# Mutating a minibinder against an Aeromonas LuxR-type regulator

The starting design was a 71-residue helical minibinder that rested its first and fourth helices against a LuxR C-terminal-related transcriptional regulator from Aeromonas, possibly just one domain of that protein. All structures and binding effects here were predicted, and none were measured.

Target sequence: MLGHRYIGPAVKVLLANAGLAHHDNINPLTAKESEVVRLLASGMSVTQVADNLHRSVKTISTQKKSAMIRLGITSDSALFDYAKSSGLC

Starting binder: SSEVEDLIDEMIDILMEAGPEDPVAAAEFERYLGRLAEIRMSPEQERAALEAYRNGETRRVIDILSEVMDQ

Folding the sequences together gives this model.
């Protein structure tokens, strides 16, 4: 990865769709969103994740939805597939 | 859950459902943003979030809301 270059989520999607160079292992999610997605993909419920991370259930739900928007994903199964294929879990 | 958490969750729901081109969604989003700004945003955060929302810069909106949630 080059030093000061920034590649945002929308650019990563465009690169993937256009077939430009192989995908970088760039994570478009925030650290907190990545934590939430990783734990959900491991089989935890939202309630279990909330307990694990010491956050409210509302906050975990919001962070999951925020991750889904960043990724352009509209289903839980697609989100979990993303987590596994991208190396988050 | 706090009023800040509830407001941000509602605003994220609007972002999932519609864009700023939908006048009903835009009115609701901007109403929630105004309330959130009364509680927890600097004037600069409010201006940045409003500008980003109106321009369809959804990632930037979510970044700002995440910062506010973590304050």
């Amino acid at each position: 990865m080059l030093g000061h270059r920034y590649i945002g989520p929308a650019v990563k999607v465009l690169l993937a769709n256009a077939g430009l160079a192989h995908h970088d292992n760039i994570n478009p999610l925030t650290a907190k969103e990545s934590e939430v997605v990783r734990l959900l993909a491991s089989g935890m419920s939202v309630t279990q994740v909330a307990d694990n991370l010491h956050r409210s259930v509302k906050t975990i739900s919001t962070q999951k939805k925020s991750a889904m928007i960043r990724l352009g994903i509209t289903s839980d199964s697609a989100l979990f597939d993303y987590a596994k294929s991208s190396g988050l879990c | 859950s706090s009023e800040v958490e509830d407001l941000i969750d509602e605003m994220i729901d609007i972002l999932m459902e519609a864009g700023p081109e939908d006048p009903v969604a835009a009115a609701e989003f901007e109403r929630y943003l105004g309330r959130l700004a009364e509680i927890r945003m600097s004037p600069e955060q409010e201006r940045a979030a409003l500008e980003a929302y109106r321009n369809g810069e959804t990632r930037r909106v979510i970044d700002i809301l995440s910062e506010v949630m973590d304050q």

On the binder's first helix, Glu5 hydrogen-bonded to target Ser56 and Thr59, while Asp6, Asp9 and Asp13 formed salt bridges along target Lys58 and Lys65. Binder Ile12 and Met16 also lay against that Lys65. On the fourth helix, Ile62 packed against target Ile69, and Asp63 and Asp70 paired with target Arg70 and Lys32, respectively.

Each design was made from the baseline, meaning the best design so far, and compared with it. Residues below are the binder's unless marked as the target's.

## Asp6Ala, Asp9Gln and Arg59Tyr

With aspartate 6 to alanine, aspartate 9 to glutamine and arginine 59 to tyrosine, predicted binding dropped sharply. No reliable complex emerged. Both aspartates had paired with target Lys58, so losing their charge may have hurt, but the three mutations could not be judged separately. The baseline stayed.

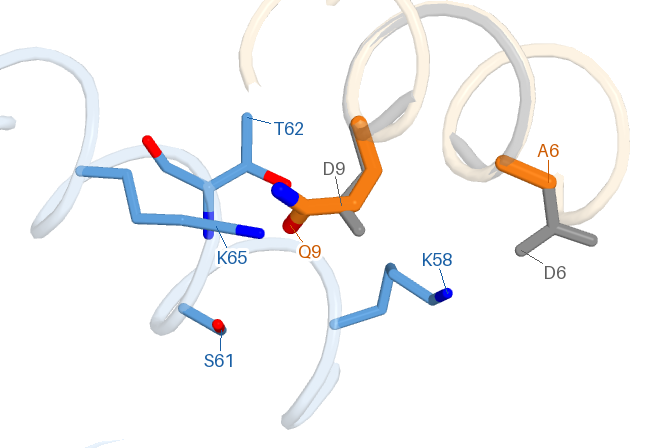
Asp9Gln and Asp6Ala laid onto the earlier pose near target Lys58, Ser61, Thr62 and Lys65, with old side chains gray, new ones orange and target residues blue. These views use one predicted model apiece and draw its polar contacts as dashes; the description keeps to bonds found in a majority of the models.

## Ile12Val and Thr58Ile

The computed outcome for isoleucine 12 to valine with threonine 58 to isoleucine was a gain. Val12 still packed against target Lys65, and Ile58 only grazed target Ile69, as the threonine had. These similar contacts did not explain the improvement or show which mutation mattered. This became the baseline.

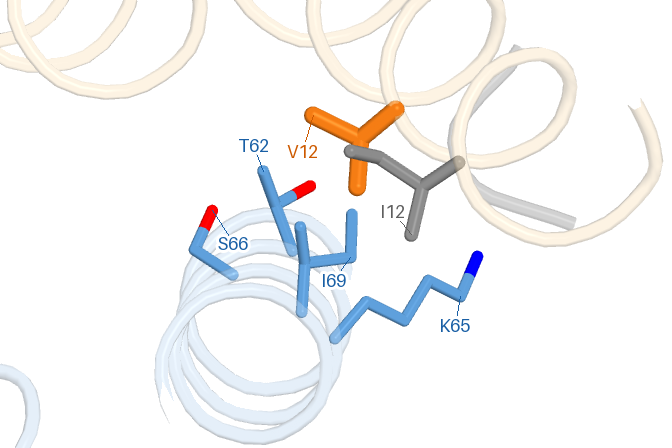
Ile12Val beside target Thr62, Lys65, Ser66 and Ile69.

## Asp70Asn

As a result of aspartate 70 to asparagine, much predicted affinity was lost. The salt bridge to target Lys32 became a hydrogen bond, and Ile62 stopped packing against target Arg70. Asparagine is nearly the same shape as aspartate but neutral, which suggested that the charge itself mattered. The aspartate stayed.

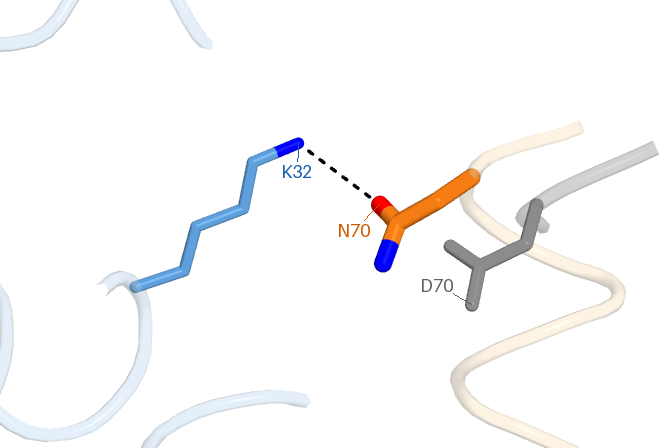
Asp70Asn beside target Lys32.

## Glu5Leu

The next design tried glutamate 5 to leucine, and modelled binding fell steeply. Leucine packed against target Lys58 but could not make the glutamate's hydrogen bonds to target Ser56 and Thr59. Those hydroxyl-bearing residues apparently needed an acceptor opposite them more than a greasy neighbor. The mutation was dropped.

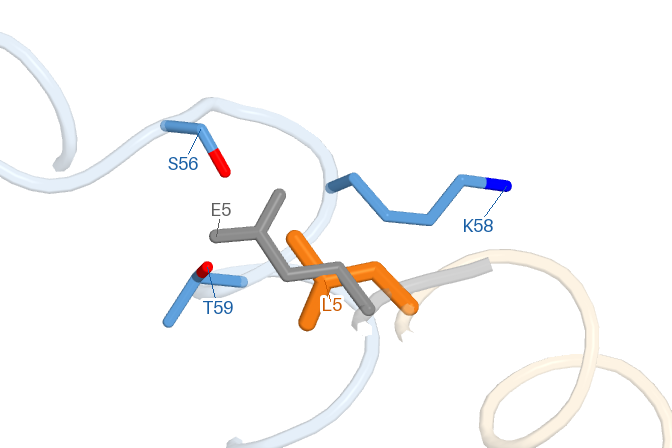
Glu5Leu near target Ser56, Lys58 and Thr59.

## Asp13Glu and Gly56Pro

For aspartate 13 to glutamate with glycine 56 to proline, the prediction was a large loss. The binder no longer had a dependable placement. Asp13 had paired with target Lys65, whereas Gly56 sat in a loop without lasting target contact. Proline forbids many backbone angles open to glycine, so the loop may have been strained. Neither mutation was kept.

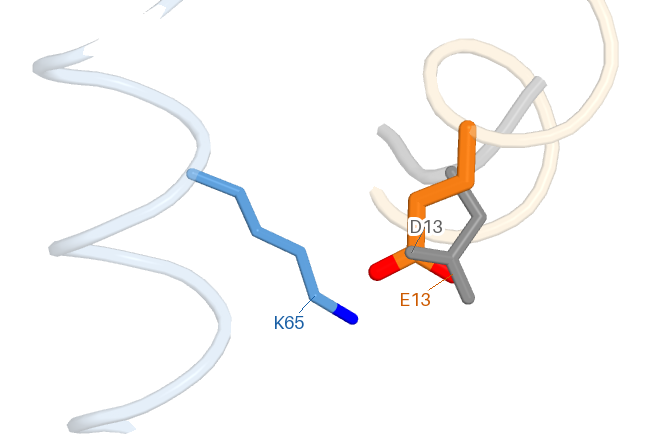
Asp13Glu laid onto the earlier pose beside target Lys65.

## Asp13Glu alone

With only aspartate 13 to glutamate, predicted affinity was essentially neither gained nor lost. The longer acid kept the salt bridge to target Lys65, although it no longer packed against it. That pointed to Pro56, alone or in combination, as the previous design's problem. The baseline retained Asp13.

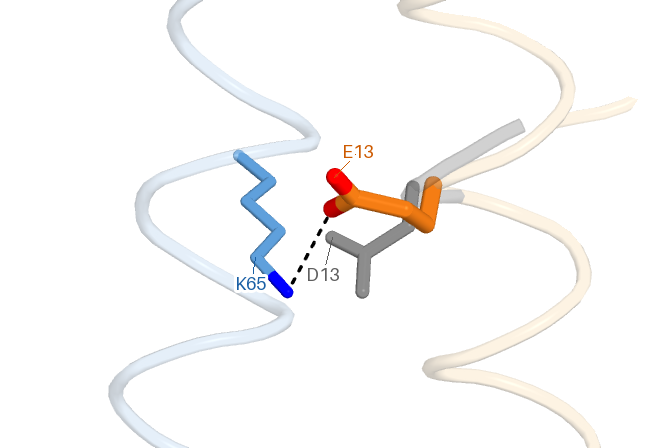
Asp13Glu beside target Lys65.

## Arg59Ile

Arginine 59 to isoleucine came next, and binding rose in the model. The arginine had held a positive charge close to target Arg70, while isoleucine packed against both that residue and target Ile69. The mutation probably relieved repulsion and added nonpolar contact, since an arginine's hydrocarbon stem is a usable packing surface. This became the baseline.

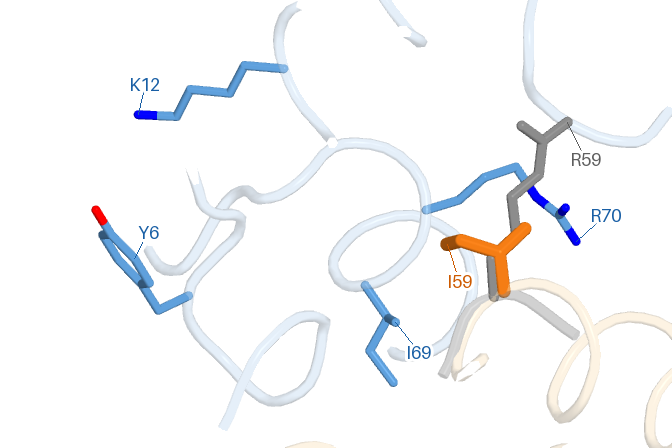
Arg59Ile with target Tyr6, Lys12, Ile69 and Arg70.

## Val12Ile, Asp13Asn and Ile62Ala

Combining valine 12 to isoleucine, aspartate 13 to asparagine and isoleucine 62 to alanine gave a heavy predicted loss. Ile12 reached target Ile69 as well as Lys65, and Glu21 picked up target Pro9. However, Asn13 offered target Lys65 a hydrogen bond in place of a salt bridge, and Ala62 only brushed target Ser66, Ile69 and Arg70, where isoleucine had packed. Lost charge and lost bulk were both plausible causes. The baseline stood.

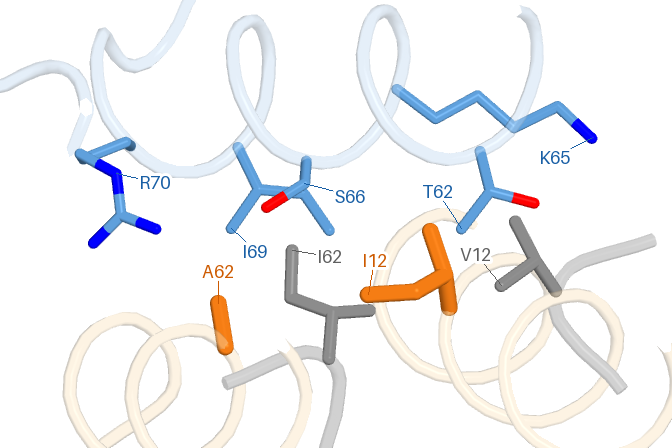
Val12Ile and Ile62Ala near target Thr62, Lys65, Ser66, Ile69 and Arg70.

## Glu17Asp, Ile58Val and Met69Tyr

After glutamate 17 to aspartate, isoleucine 58 to valine and methionine 69 to tyrosine, computed affinity was lost. Asp17 grazed target Tyr6, Val58 packed against target Val13 and Ile69, and Tyr69 packed against and hydrogen-bonded to target Thr59. The old residues had made at most glancing contact, so these additions left the decline unexplained. None was carried forward.

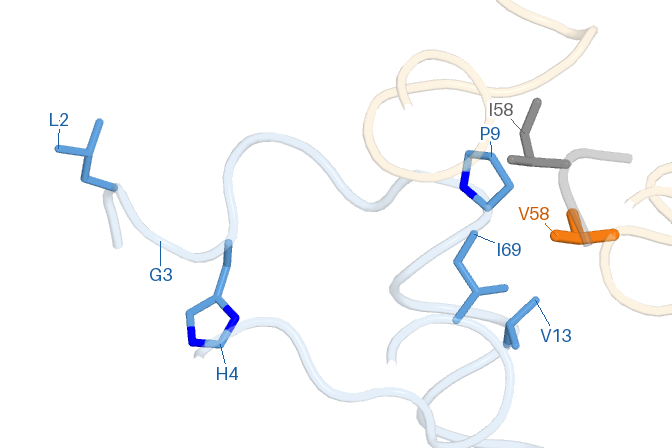
Ile58Val near target Pro9, Val13 and Ile69.

## Asp9Glu and Ala18Leu

This design tried aspartate 9 to glutamate with alanine 18 to leucine, and predicted binding dropped a long way. The binder adopted a different pose. Glu9 had none of the aspartate's contacts with target Lys58, Thr62 and Lys65, while Leu18, at a previously uninvolved loop position, packed against target Ser66, Ile69 and Arg70. The new leucine may have competed for the patch Ile62 had used, though neither mutation was tested alone. Both were discarded.

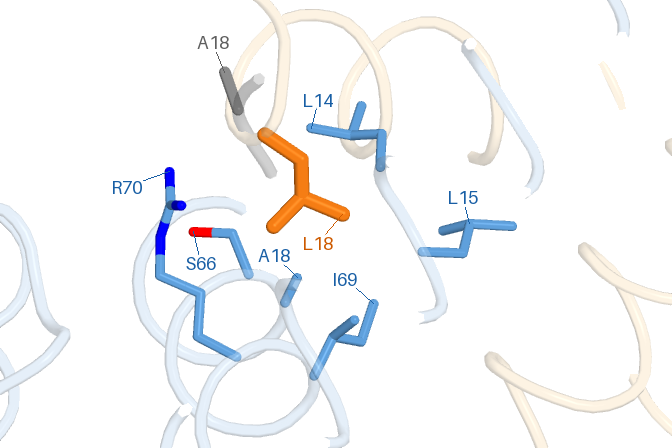
Ala18Leu near target Ser66, Ile69 and Arg70, with the old binder laid onto the new pose.

## Leu15Val and Ile62Arg

Against the baseline, leucine 15 to valine with isoleucine 62 to arginine was a major predicted loss. No convincing pose was found. Leu15 had only skimmed target Ile69, but Ile62 had packed against target Ser66, Ile69 and Arg70. A long positive side chain beside that arginine seemed the likelier culprit. The baseline was unchanged.

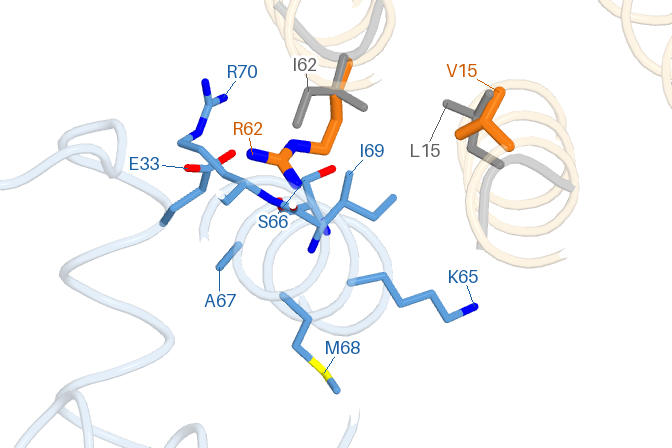
Ile62Arg and Leu15Val laid onto the earlier pose near target Lys65, Ser66, Ile69 and Arg70.

## Ala48Leu

Alanine 48 to leucine brought no real gain or loss in expected affinity. This position on the third helix had no persistent target contact with either side chain, so the extra bulk presumably had nothing to offer the interface. The alanine stayed.

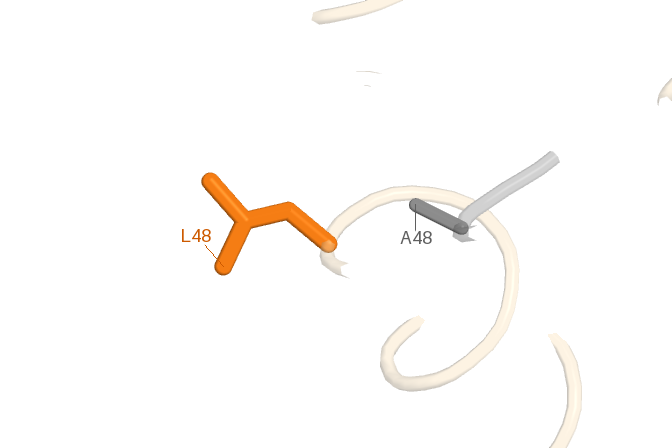
Ala48Leu, with no target residue close enough to be drawn.

## Leu15Phe and Glu17Arg

With leucine 15 to phenylalanine and glutamate 17 to arginine, modelled binding fell sharply. Phe15 packed against target Ile69 where leucine had only grazed it, but Met16 lost its packing on target Lys65, as did Ile62 on target Arg70. The ring may have crowded its neighbors. Arg17 made no lasting contact, although its charge could have been unwelcome near such a basic surface. Neither was kept.

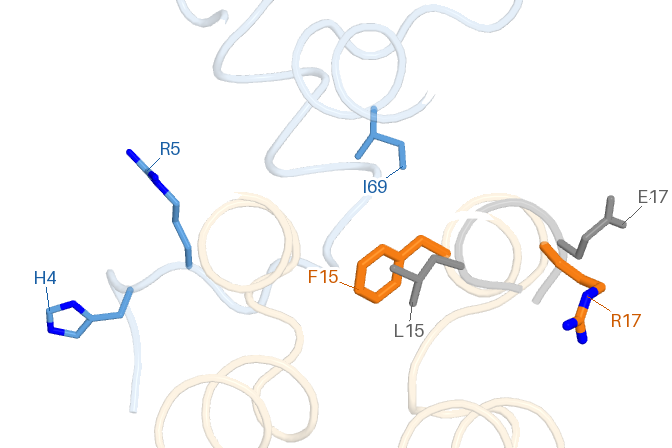
Leu15Phe and Glu17Arg near target His4, Arg5 and Ile69.

## Ile62Val

The predicted outcome for isoleucine 62 to valine was a wash. Valine still packed against target Ser66 and Ile69 but no longer against Arg70. A slightly smaller branched hydrophobe seemed sufficient, so packing on that arginine was apparently dispensable at this position. The baseline kept isoleucine.

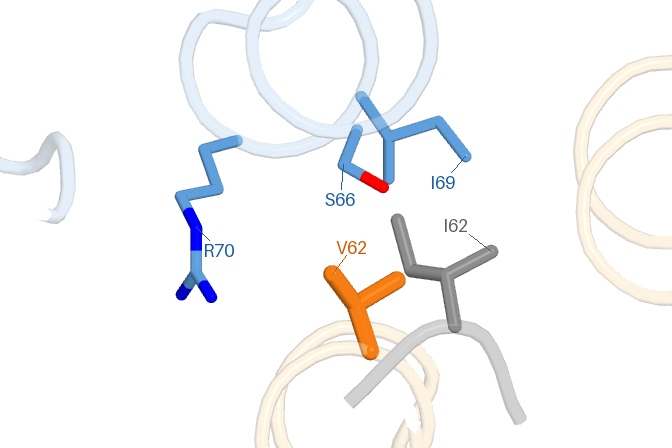
Ile62Val beside target Ser66, Ile69 and Arg70.

## Ile14Gln and Asp63Gln

Isoleucine 14 to glutamine with aspartate 63 to glutamine cost a great deal of predicted affinity. The complex could not be placed with confidence. Neutral glutamine could not reproduce Asp63's salt bridge to target Arg70. Ile14 had no regular target contact, but a polar replacement might have disturbed the binder's own fold, so the cause remained open. Both were dropped.

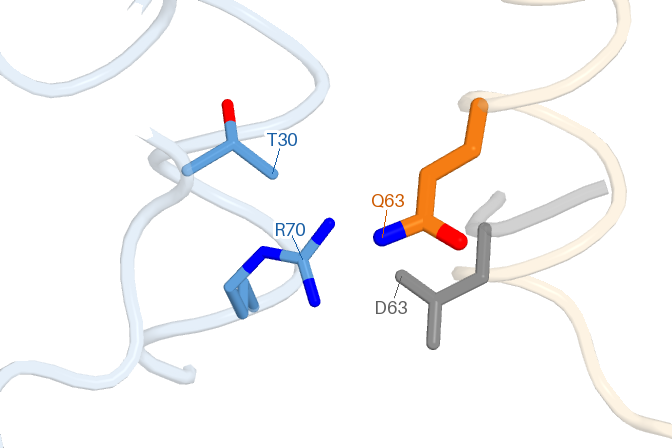
Asp63Gln near target Thr30 and Arg70.

## Glu5Lys

When glutamate 5 to lysine was tried, computed binding fell steeply. No trustworthy pose remained. The glutamate had hydrogen-bonded to target Ser56 and Thr59 and packed against target Lys58. Lysine, like leucine earlier, offered no side-chain acceptor, and it probably added repulsion from that target lysine. Glu5 stayed.

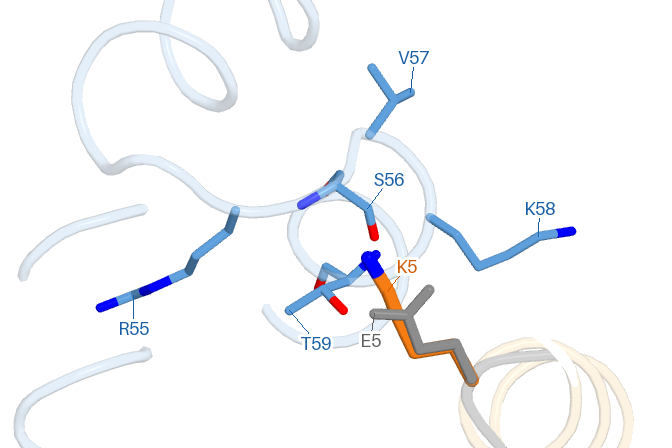
Glu5Lys laid onto the earlier pose near target Arg55, Ser56, Lys58 and Thr59.

## Asp9Leu, Ile58Pro and Ser66Asn

For aspartate 9 to leucine, isoleucine 58 to proline and serine 66 to asparagine, the modelled outcome was a gain. Leu9 gave up the salt bridges to target Lys58 and Lys65 and the hydrogen bond to target Thr62, packing instead against target Lys58 and Ser61. Pro58 settled against target Ile69, and Asn66 hydrogen-bonded to the target's Ser66, where the binder's serine had made no lasting contact. Asp6 also gained packing on target Lys58, and Leu15 on target Ile69.

A closer overall fit may have outweighed the lost charge, with Asp6 and Asp13 still serving the target lysines. No single mutation could be credited, and all three entered the baseline.

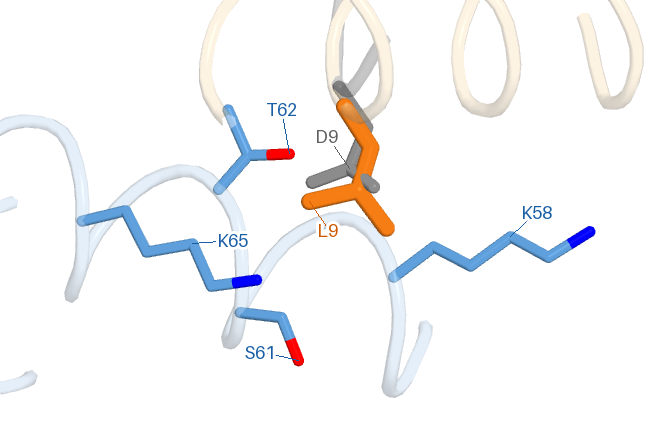
Asp9Leu among target Lys58, Ser61, Thr62 and Lys65.

## Pro58Met and Asn66Phe

As a result of proline 58 to methionine and asparagine 66 to phenylalanine, predicted affinity was greatly reduced. Met58 packed against target Val13 instead of Ile69, and Phe66 traded the hydrogen bond for packing on target Thr62, Gln63 and Ser66. The pose shifted, with Leu9 leaving target Ser61 and Met69 leaving target Thr62. The larger side chains may have pushed the binder out of place. The baseline stood.

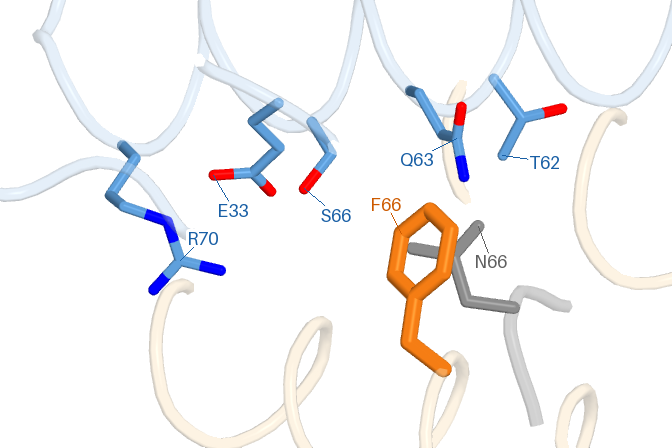
Asn66Phe near target Thr62, Gln63, Ser66 and Arg70.

## Ile59Asp

This design tried isoleucine 59 to aspartate, and binding dropped sharply in the model. The isoleucine had packed against target Arg70. An acid might have been expected to pair with it, but no reliable complex formed. Since isoleucine outdid both arginine and aspartate, the site appeared to favor nonpolar packing over either charge. Ile59 stayed.

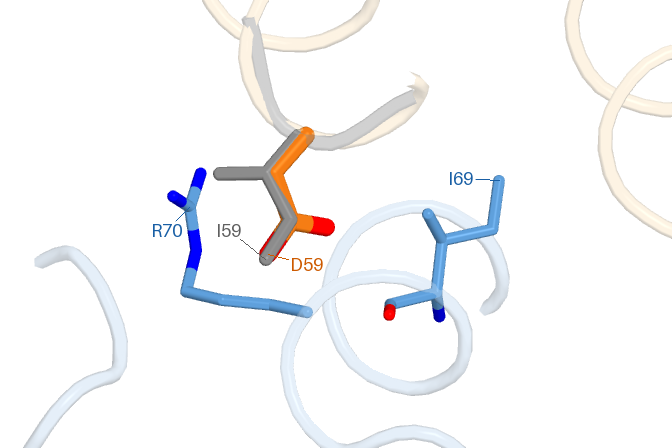
Ile59Asp laid onto the earlier pose beside target Ile69 and Arg70.

## The final design and what the target wants

The best design was the one that introduced Leu9, Pro58 and Asn66, on top of the earlier Val12 and Ile59. Its modelled interface was confident, and it was predicted to bind far better than the starting design.

Final binder: SSEVEDLILEMVDILMEAGPEDPVAAAEFERYLGRLAEIRMSPEQERAALEAYRNGEPIRVIDILNEVMDQ

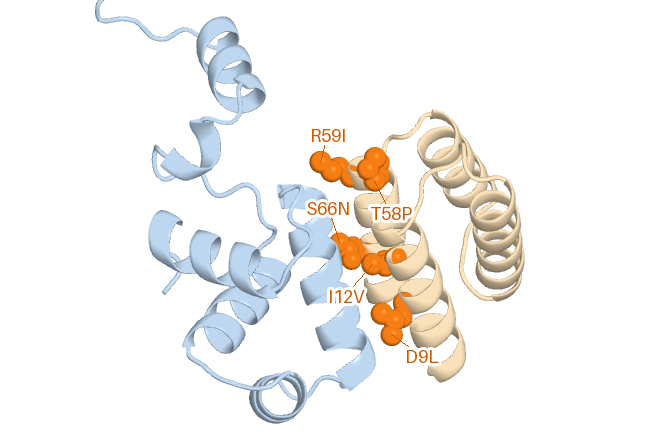
The whole final complex, with the target pale blue, the binder pale orange and side chains that differ from the start as orange spheres.

The predictions favored acids facing this target's polar and basic side chains. The clearest cases were Glu5, opposite target Ser56 and Thr59, and Asp70, opposite target Lys32. Position 13 accepted either acid against target Lys65. Asp6 and Asp63 paired with target Lys58 and Arg70, though neither was mutated alone.

Between those charges, the predictions favored modest nonpolar side chains: Leu9 and Val12 along the target's lysines, Leu15, Met16 and Pro58 around target Ile69, Ile59 against target Arg70, and isoleucine or valine at 62. Asn66 supplied a hydrogen bond to target Ser66. The support for positions 9, 12, 58 and 66 came only from combined mutations.

The predictions argued against removing the acid at 5 or 70 and against either charge at 59. Less certainly, they disfavored alanine or arginine at 62, proline at 56, and extra bulk at 15, 18, 58 or 66. New contacts were a poor trade whenever they came with a displaced binder.